# Nanobody mutants modeled against the macrolide exporter MacB

The nanobody covered a largely helical surface of MacB, a bacterial macrolide export ATP-binding/permease protein. The site took in a helix, the loop that follows it and parts of neighboring helices. All structures and binding outcomes described here were computed, and none was measured.

Target sequence: MIQLRGIHKSYWMGTNRLHVLRGIDLDIAPGEFVAIMGASGSGKSTLMNVLGLLDNYDEGEYRFDGELYRDLSETRSARIRSERIGFVFQSFHLIPFKTALSNVALPLYYRKVPRRERLGLAAEYLARVGLADRATHLPRELSGGQQQRVAIARALISRPRILLADEPTGALDSQTSREIMAVLQDVQSEGVAVVIVTHEHAIASMTDRVIHLVDGEIASDRRQQRRPALDVPVPGLESTPSRIAAAS

Starting nanobody: QVQLVETGGGLVQAGGSLRLSCAASGRTSSIAIMAWFRQAPGTEREFVALIDRGGNAVYADSVKGRFVISRDNDKNMAYLQMNSLKSEDTAIYYCGAFVNPKGGRGFSSGPHVYWGQGTQVTVSS

A model of the two together, with the target as the first chain:
């Protein structure tokens, strides 16, 4: 799916070069769940921006499903972002005067999906994140976790190949953070590749692969057995007081 | 595990009115939104209206001002009052029920919307 080869990125401050990415080689397969970690200044945010086509790169090759992304016009970059890439941010980026339903529908408006289809699809995606009963609420009427679920539904409604999440739990308490990570684990299980940027080891342990960036280079890239985001009762301790099966 | 049955379809003159009903059964406590969609021959199914448990409704532009959706949570019923009907309103009307997944389990992998069998509405000139 994604192939980076020798990716370099610098910023110039007059004649001074700030060389942020220093030869990144990285492969992301379809449906992977990856955490990118690193200290402030490691280049993790810059790498995320390059992956998301929010910033260009100076050297190397970025291929997405074999297609080389080099010297893209803003028009083409915007089209690729709208069709292939979902974004989730620490601060949610919801439009405060629009309902949850309208926020989730927004990407379909920019893709020129007919109005008659947009609200039905938005309601479906809100139901998928467990917020159908909040469809008519404004962001200020939602908890931080509920706002992030709206943001996730918005990111998924265009059916992206990859979801890029920048510190998706950074503004949330620990229990809510686990709930959001459970949502992201399930999104990945539905076949969407998920890449998060985080500085929290507990969050990174909930993914299948952890990449450490140090000074613009990949210092390690290790696969792991993810920890379930929500505590699952130990086998034999999971109890259901009711023994009556629910009606179909 | 939610069953929906629509009633009230039929033939009506242009400018007339018709009221559709949708009865939900099964695990009705899980229903967050009840909705109406419609499909005319040769077209895709399109959104008509939805209503949440609190009675807040959203309408497609094509029906706003002419159709009114309502809901009786105690009887597990939704209704669509259709006024000032036009030939363009001819379609099969489907009731839909949108359910939340189990608690904070994350993204839904099970059924999150259930549909009725539909009821035909035909508007004659």
């Amino acid at each position: 799916m994604i192939q980076l080869r020798g990716i370099h990125k610098s910023y110039w401050m007059g004649t001074n070069r700030l060389h942020v990415l220093r030869g990144i080689d990285l492969d992301i397969a379809p449906g992977e769940f990856v955490a990118i970690m690193g200290a402030s200044g490691s280049g993790k945010s810059t790498l995320m921006n390059v992956l998301g086509l929010l910033d260009n790169y100076d050297e190397g090759e970025y291929r997405f499903d074999g297609e080389l992304y080099r010297d893209l016009s803003e028009t083409r970059s915007a089209r690729i972002r709208s069709e292939r890439i979902g974004f989730v941010f620490q601060s949610f980026h919801l439009i405060p005067f629009k309902t949850a339903l309208s926020n989730v529908a927004l990407p379909l408006y920019y893709r020129k999906v007919p109005r008659r289809e947009r609200l039905g699809l938005a309601a479906e995606y809100l139901a998928r994140v467990g917020l159908a009963d909040r469809a008519t609420h404004l962001p200020r009427e939602l908890s931080g976790g509920q706002q992030q679920r709206v943001a996730i539904a918005r990111a998924l409604i265009s059916r992206p190949r990859i979801l890029l999440a920048d510190e998706p739990t950074g503004a949330l308490d620990s229990q809510t953070s686990r709930e959001i990570m459970a949502v992201l684990q399930d999104v990945q299980s539905e076949g969407v590749a998920v890449v998060i940027v985080t500085h929290e080891h507990a969050i990174a342990s909930m993914t299948d692969r952890v990449i450490h960036l140090v000074d613009g280079e990949i210092a390690s890239d290790r696969r792991q057995q993810r920890r379930p985001a929500l505590d699952v009762p130990v086998p034999g301790l999971e109890s259901t007081p009711s023994r009556i099966a629910a009606a179909s | 595990q939610v069953q929906l049955v629509e009633t009230g379809g039929g033939l009506v003159q242009a400018g007339g009115s018709l009221r559709l009903s949708c009865a939900a059964s099964g695990r009705t406590s899980s229903i967050a939104i009840m909705a109406w969609f419609r499909q005319a021959p040769g077209t895709e199914r399109e959104f008509v209206a939805l209503i949440d448990r609190g009675g807040n409704a959203v309408y497609a532009d094509s029906v706003k001002g002419r159709f009114v959706i309502s809901r009786d949570n105690d009887k597990n019923m939704a209704y669509l009052q259709m006024n000032s009907l036009k030939s363009e309103d001819t379609a099969i009307y489907y009731c839909g029920a949108f359910v939340n997944p189990k608690g904070g389990r994350g993204f839904s992998s099970g059924p999150h919307v259930y549909w009725g069998q539909g009821t035909q509405v035909t508007v004659s000139s």

Residues are numbered sequentially along each chain, without an antibody numbering scheme. Each mutant was made from the incumbent, the best design up to that point, and compared with it. Edited residues always belong to the binder.

## 1. Asn100 to Ser

Asn100 in CDR3 lay against target Gly130 and hydrogen-bonded to Asp133 and the backbone of Ala132. Changing it to Ser appeared inconsequential for predicted binding, and the starting design remained the incumbent.

Serine kept the Gly130 contact and the backbone bond but lost the bond to Asp133. Binder Phe47 and Phe98 also lost contact with target Gly120 and Ala127, respectively. A small polar group able to reach the loop backbone was apparently sufficient.

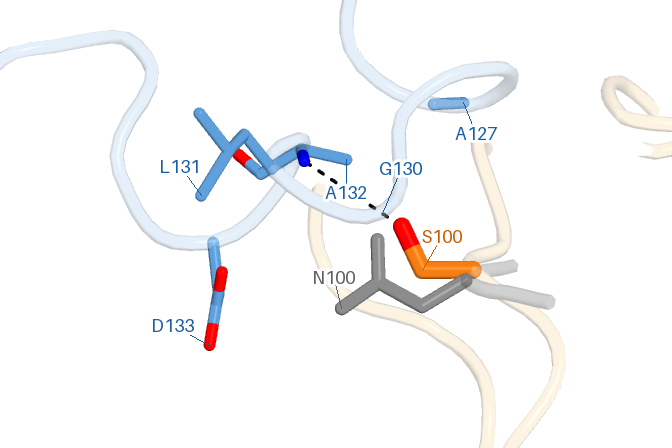
Asn100 to Ser beside target Gly130, Ala132 and Asp133, with the old side chain gray, the new one orange and target residues blue. Only one of the repeated predictions is pictured each time, with dashes for its possible hydrogen bonds; the text goes by what most predictions agree on, which may be fewer bonds.

## 2. Asn100 to Pro, Ser108 to Gly and His112 to Phe

All three edits fell in CDR3. Asn100 bonded to the target loop, Ser108 shared a backbone hydrogen bond with target Arg128, and His112 bonded to Glu124 while touching Ala127 and Arg128. The combination was predicted to be a heavy loss for binding and was dropped.

No reliable complex emerged. Proline and phenylalanine cannot make the side-chain hydrogen bonds they replaced, and glycine loosens a backbone, but the individual effects could not be separated.

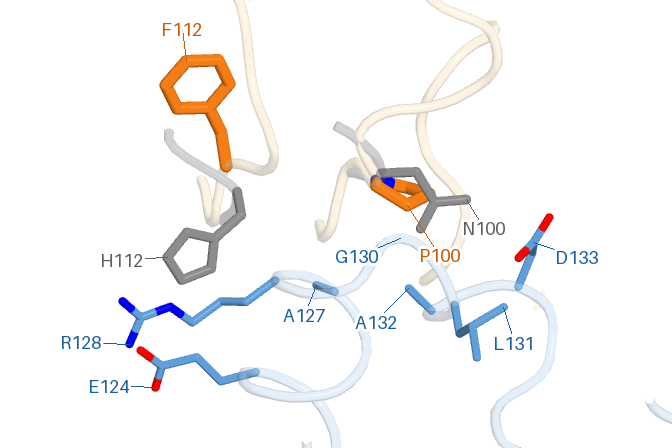
Asn100 to Pro and His112 to Phe, laid onto the earlier pose near target Glu124, Arg128 and Gly130 to Asp133.

## 3. Gly26 to Ala, Ile33 to Tyr and Val58 to Leu

In CDR1, Gly26 had no consistent target contact and Ile33 rested on target Ala132. Val58 in CDR2 touched target Leu101. Against MacB, this mutant was predicted to perform far worse than the incumbent, which was retained.

Its placement on the target was uncertain. Every edit added bulk, so crowding was plausible, though no single position could be blamed.

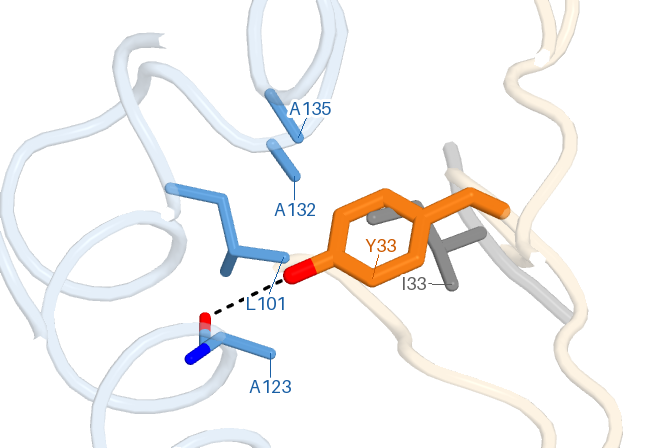
Ile33 to Tyr, shown with target Leu101, Ala123, Ala132 and Ala135.

## 4. Phe107 to Leu

Phe107 in CDR3 nestled among target Arg128, Val129, Leu156, Asp186, Val187 and Glu190, and its backbone bonded to Asp186. Replacing it with Leu appeared beneficial to modeled binding, and the mutant became the incumbent.

Leucine kept the backbone bond and the packing against Arg128, Asp186 and Val187, but gave up the rest. Binder Phe47, Val58 and Phe98 also lost contacts. These losses did not explain the gain, although a smaller, more flexible hydrophobic group may have fitted between the helices with less strain.

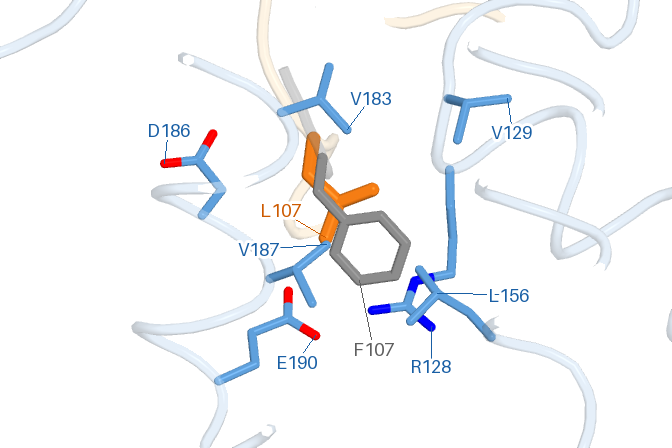
Phe107 to Leu among target Arg128, Val129, Leu156, Asp186, Val187 and Glu190.

## 5. Asn100 to Trp, Arg105 to Thr and Gly106 to Glu

Within the incumbent's CDR3, Asn100 bonded to target Ala132 and Asp133. Arg105 formed a salt bridge with Glu179, touched Leu230 and bonded through its backbone to Arg149. Gly106 grazed residues including Ala182, Val183 and Asp186. Together, the edits amounted to a severe loss in predicted binding and were discarded.

The mutant could not be placed with confidence. Bulk at position 100, removal of the salt bridge and a new carboxylate near target Asp186 were all possible causes.

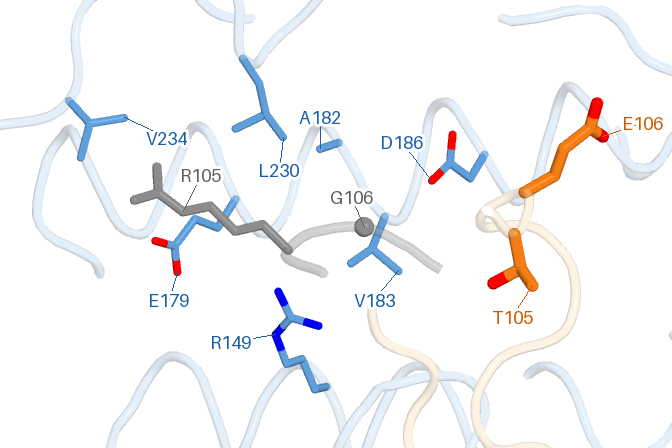
Arg105 to Thr and Gly106 to Glu, laid onto the earlier pose near target Arg149, Glu179 and Asp186.

## 6. Ala32 to Arg, Phe98 to Tyr and Ser108 to Leu

Ala32 in CDR1 sat against target Ala132 and Asp133. In CDR3, Phe98 covered target Ala123 and Glu124, and Ser108 paired with the backbone of Arg128. The mutant was computed to bind far less well than the incumbent and was not kept.

No dependable pose was obtained. Each edit enlarged a residue already touching the target, and any of them might have obstructed a close approach.

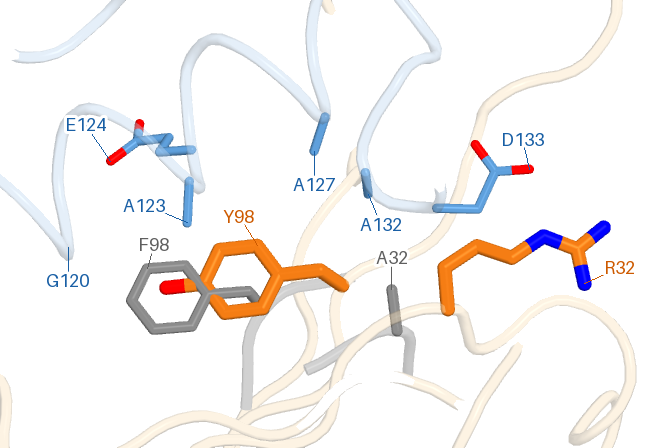
Phe98 to Tyr and Ala32 to Arg, with target Ala123, Glu124, Ala132 and Asp133.

## 7. Ser30 to Glu, Asn100 to Asp and Pro101 to Ser

Ser30 in CDR1 made no lasting target contact. In CDR3, Asn100 bonded to target Ala132 and Asp133, while Pro101 only brushed Ala127. These edits appeared beneficial to predicted binding, and all three were carried forward alongside Leu107.

Asp100 packed against target Gly130 and Ala132 and hydrogen-bonded to the backbone of Leu131, Ala132 and Asp133. A carboxylate is well suited to accepting bonds from successive backbone NH groups, which may have outweighed the like charge of Asp133. Glu30 and Ser101 made no stable contacts, and Leu107 lost its packing on target Arg128. Asp100 offered the most visible explanation, but its contribution was not isolated.

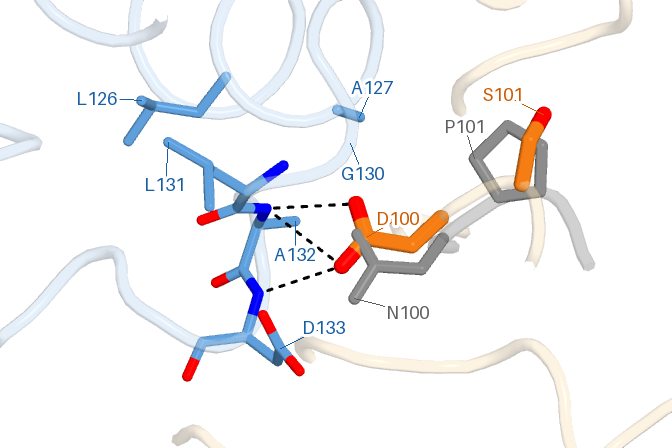
Asn100 to Asp and Pro101 to Ser beside target Ala127 and Gly130 to Asp133.

## 8. Leu50 to Ile

Leu50 in CDR2 made only glancing contact with target Leu101. The modeling marked its change to Ile as a large loss for binding, so leucine stayed.

Isoleucine touched Leu101 just as lightly, leaving the result unexplained by contacts. Branching nearer the backbone may have disturbed the nanobody's own packing.

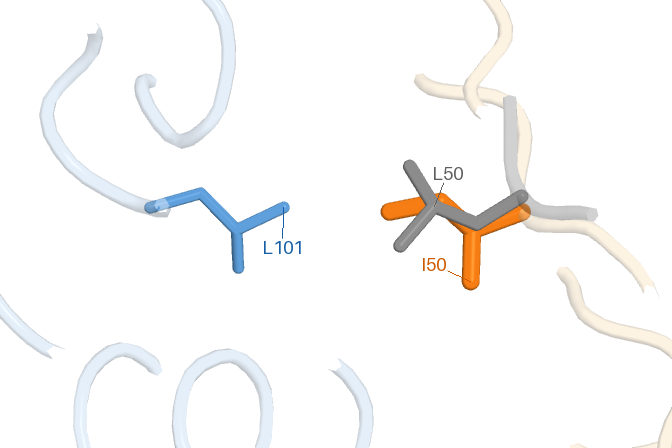
Leu50 to Ile beside target Leu101.

## 9. Val58 to Tyr, Asp100 to Ile and Leu107 to Arg

Val58 in CDR2 skimmed target Leu101, Leu119 and Thr136. In CDR3, Asp100 held the target loop's backbone, and Leu107 lay against Val129, Val183, Asp186 and Val187. Against the target, this mutant was expected to fare much worse than the incumbent, and it was set aside.

No convincing complex formed in the model. The edits enlarged position 58, removed hydrogen-bonding capacity at 100 and introduced a charge near the target's valines, so several explanations were possible.

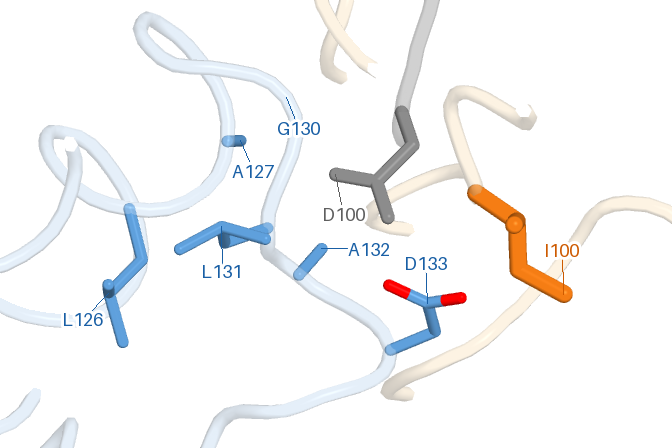
Asp100 to Ile beside target Gly130, Leu131, Ala132 and Asp133.

## 10. Ala32 to Arg

This CDR1 edit from mutant 6 was now made alone, at the alanine touching target Ala132 and Asp133. It appeared highly detrimental to predicted binding and was rejected.

The pose was again unreliable. Although arginine could in principle pair with Asp133, there was probably too little room for it. This edit alone might therefore have accounted for mutant 6.

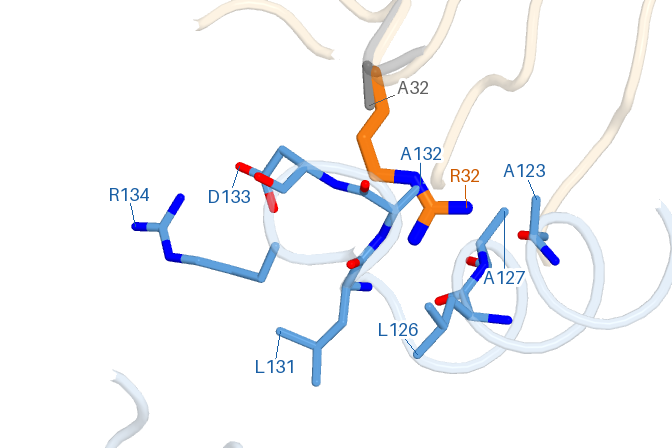
Ala32 to Arg, laid onto the earlier pose near target Leu131, Ala132, Asp133 and Arg134.

## 11. Ile33 to Leu

Ile33 in CDR1 rested on target Ala132. Its change to Leu was a predicted gain for binding, and this mutant took over as the incumbent.

Leucine kept the Ala132 contact and also reached Ala135. Moving the branch one carbon outward probably let the side chain cover both methyl groups without added volume or polarity.

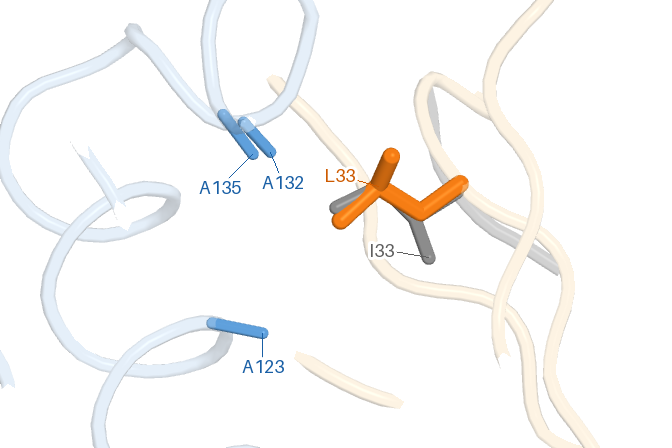
Ile33 to Leu, with target Ala123, Ala132 and Ala135.

## 12. Ala32 to Ile

Ala32 in CDR1 still lay against target Ala132 and Asp133. The Ile mutant was predicted to perform far worse than the incumbent, and alanine was retained.

No trustworthy pose resulted. Since both a charged and a hydrophobic replacement had fared badly, size seemed the likeliest constraint.

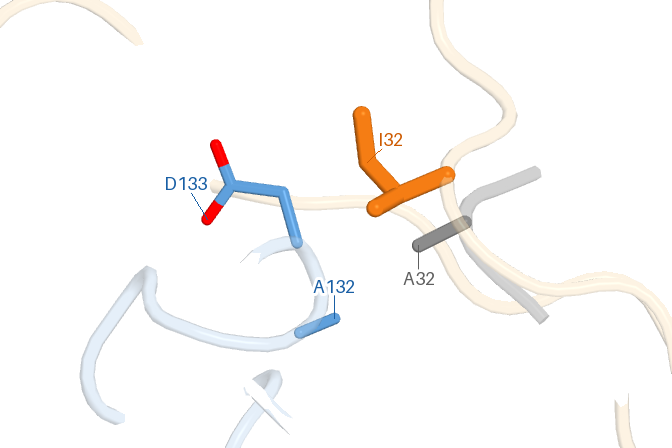
Ala32 to Ile beside target Ala132 and Asp133.

## 13. Ser108 to Phe

Ser108 in CDR3 touched target Arg128 and shared a backbone hydrogen bond with it. Substituting Phe appeared detrimental to modeled binding, and the incumbent stood.

Phe108 lost both interactions and lay against target Glu190 instead. The ring may have displaced this part of CDR3, exchanging a well-aligned backbone bond for less useful packing.

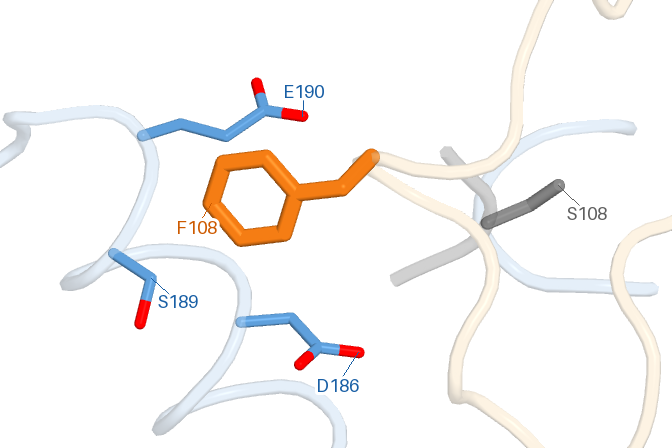
Ser108 to Phe near target Asp186, Ser189 and Glu190, with the old binder laid onto the new pose.

## 14. Asp100 to Pro

Asp100 in CDR3 packed along target Gly130 to Ala132 and bonded to the backbone from Leu131 to Asp133. Proline here was computed to be a major loss for binding and was not adopted.

Only the Gly130 contact survived. Relief from the like charge of Asp133 apparently could not offset the lost hydrogen bonds, and proline may also have distorted CDR3. Serine, asparagine and aspartate had all bonded to this backbone and were all tolerated.

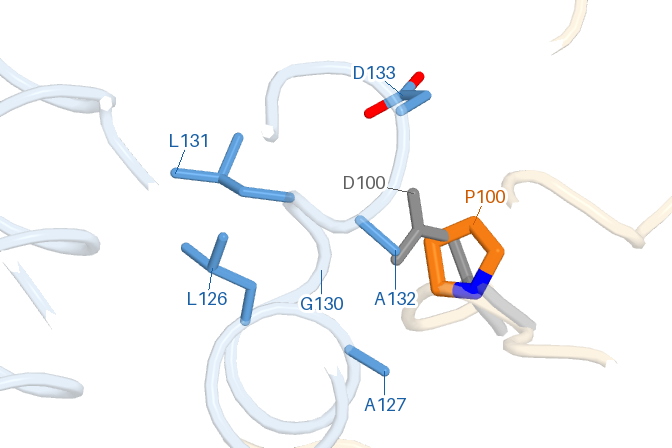
Asp100 to Pro beside target Gly130, Leu131, Ala132 and Asp133.

## 15. Val58 to Ser

Val58 in CDR2 packed against target Leu101. The Ser mutant fell far below the incumbent in predicted binding, so valine was kept.

Ser58 made no persistent target contact, and a new contact between binder Ser101 and target Arg128 did not compensate. The small polar side chain probably left the hydrophobic surface of Leu101 uncovered.

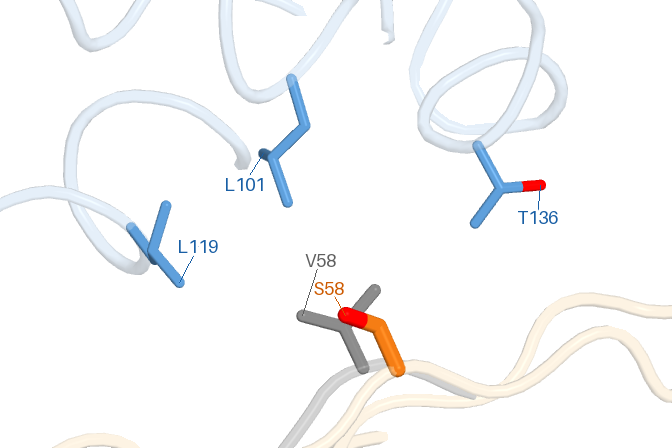
Val58 to Ser, with target Leu101, Leu119 and Thr136.

## 16. Leu33 to Lys

Leu33 in CDR1 covered target Ala132 and Ala135. Changing it to Lys appeared strongly detrimental to predicted binding, and the incumbent was unchanged.

The complex could not be modeled with confidence. The two alanines offered nothing to balance a positive charge, which may explain why isoleucine and leucine suited this position better.

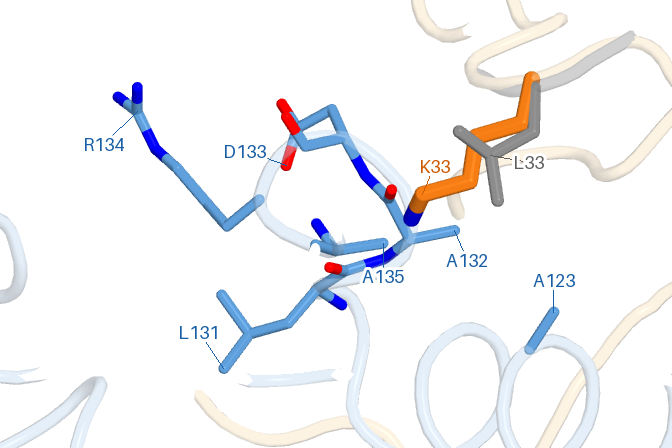
Leu33 to Lys, laid onto the earlier pose near target Ala132, Asp133, Arg134 and Ala135.

## The resulting design

Mutant 11 was the best design overall. It carried Ser30 to Glu, Ile33 to Leu, Asn100 to Asp, Pro101 to Ser and Phe107 to Leu. It was predicted to bind far better than the starting nanobody, and its interface was modeled with confidence.

Final sequence: QVQLVETGGGLVQAGGSLRLSCAASGRTSEIALMAWFRQAPGTEREFVALIDRGGNAVYADSVKGRFVISRDNDKNMAYLQMNSLKSEDTAIYYCGAFVDSKGGRGLSSGPHVYWGQGTQVTVSS

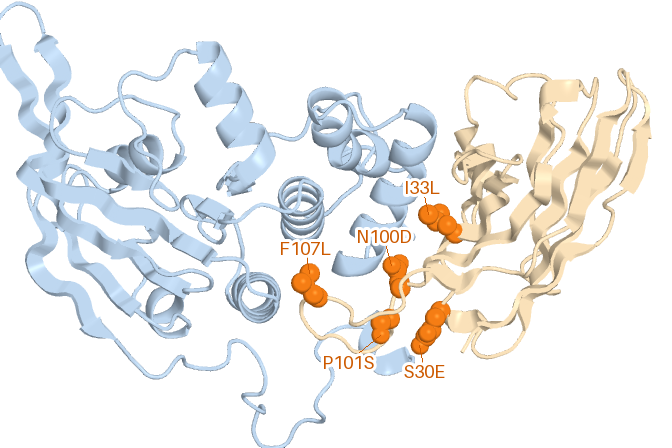
The final complex, with MacB pale blue, the nanobody pale orange and side chains that differ from the start as orange spheres.

## What the predictions favored on this surface

At the target loop from Gly130 to Ala135, the predictions favored a small polar hydrogen-bond acceptor at binder position 100, Asp in the best design. Beside it, they favored a tiny Ala32 and an aliphatic Leu33.

On the helices, they preferred Leu to Phe at binder position 107, against target Val183, Asp186 and Val187. They also favored Ser108, with its backbone bond to target Arg128, hydrophobic Val58 against target Leu101, and Leu over Ile at position 50.

Other contacts of the final design were never tested by single edits. Binder Arg105 formed a salt bridge with target Asp186, Phe98 and His112 lay along the helix from Ala123 to Arg128, and Asp52 bonded to Thr136. Framework residues Phe37, Glu46 and Phe47 met the target between Arg116 and Gly120.

The predictions disfavored larger side chains at binder position 32, lysine at 33, serine at 58, proline at 100 and phenylalanine at 108. Overall, they favored compact side chains that fitted closely and preserved hydrogen bonds to the target's backbone.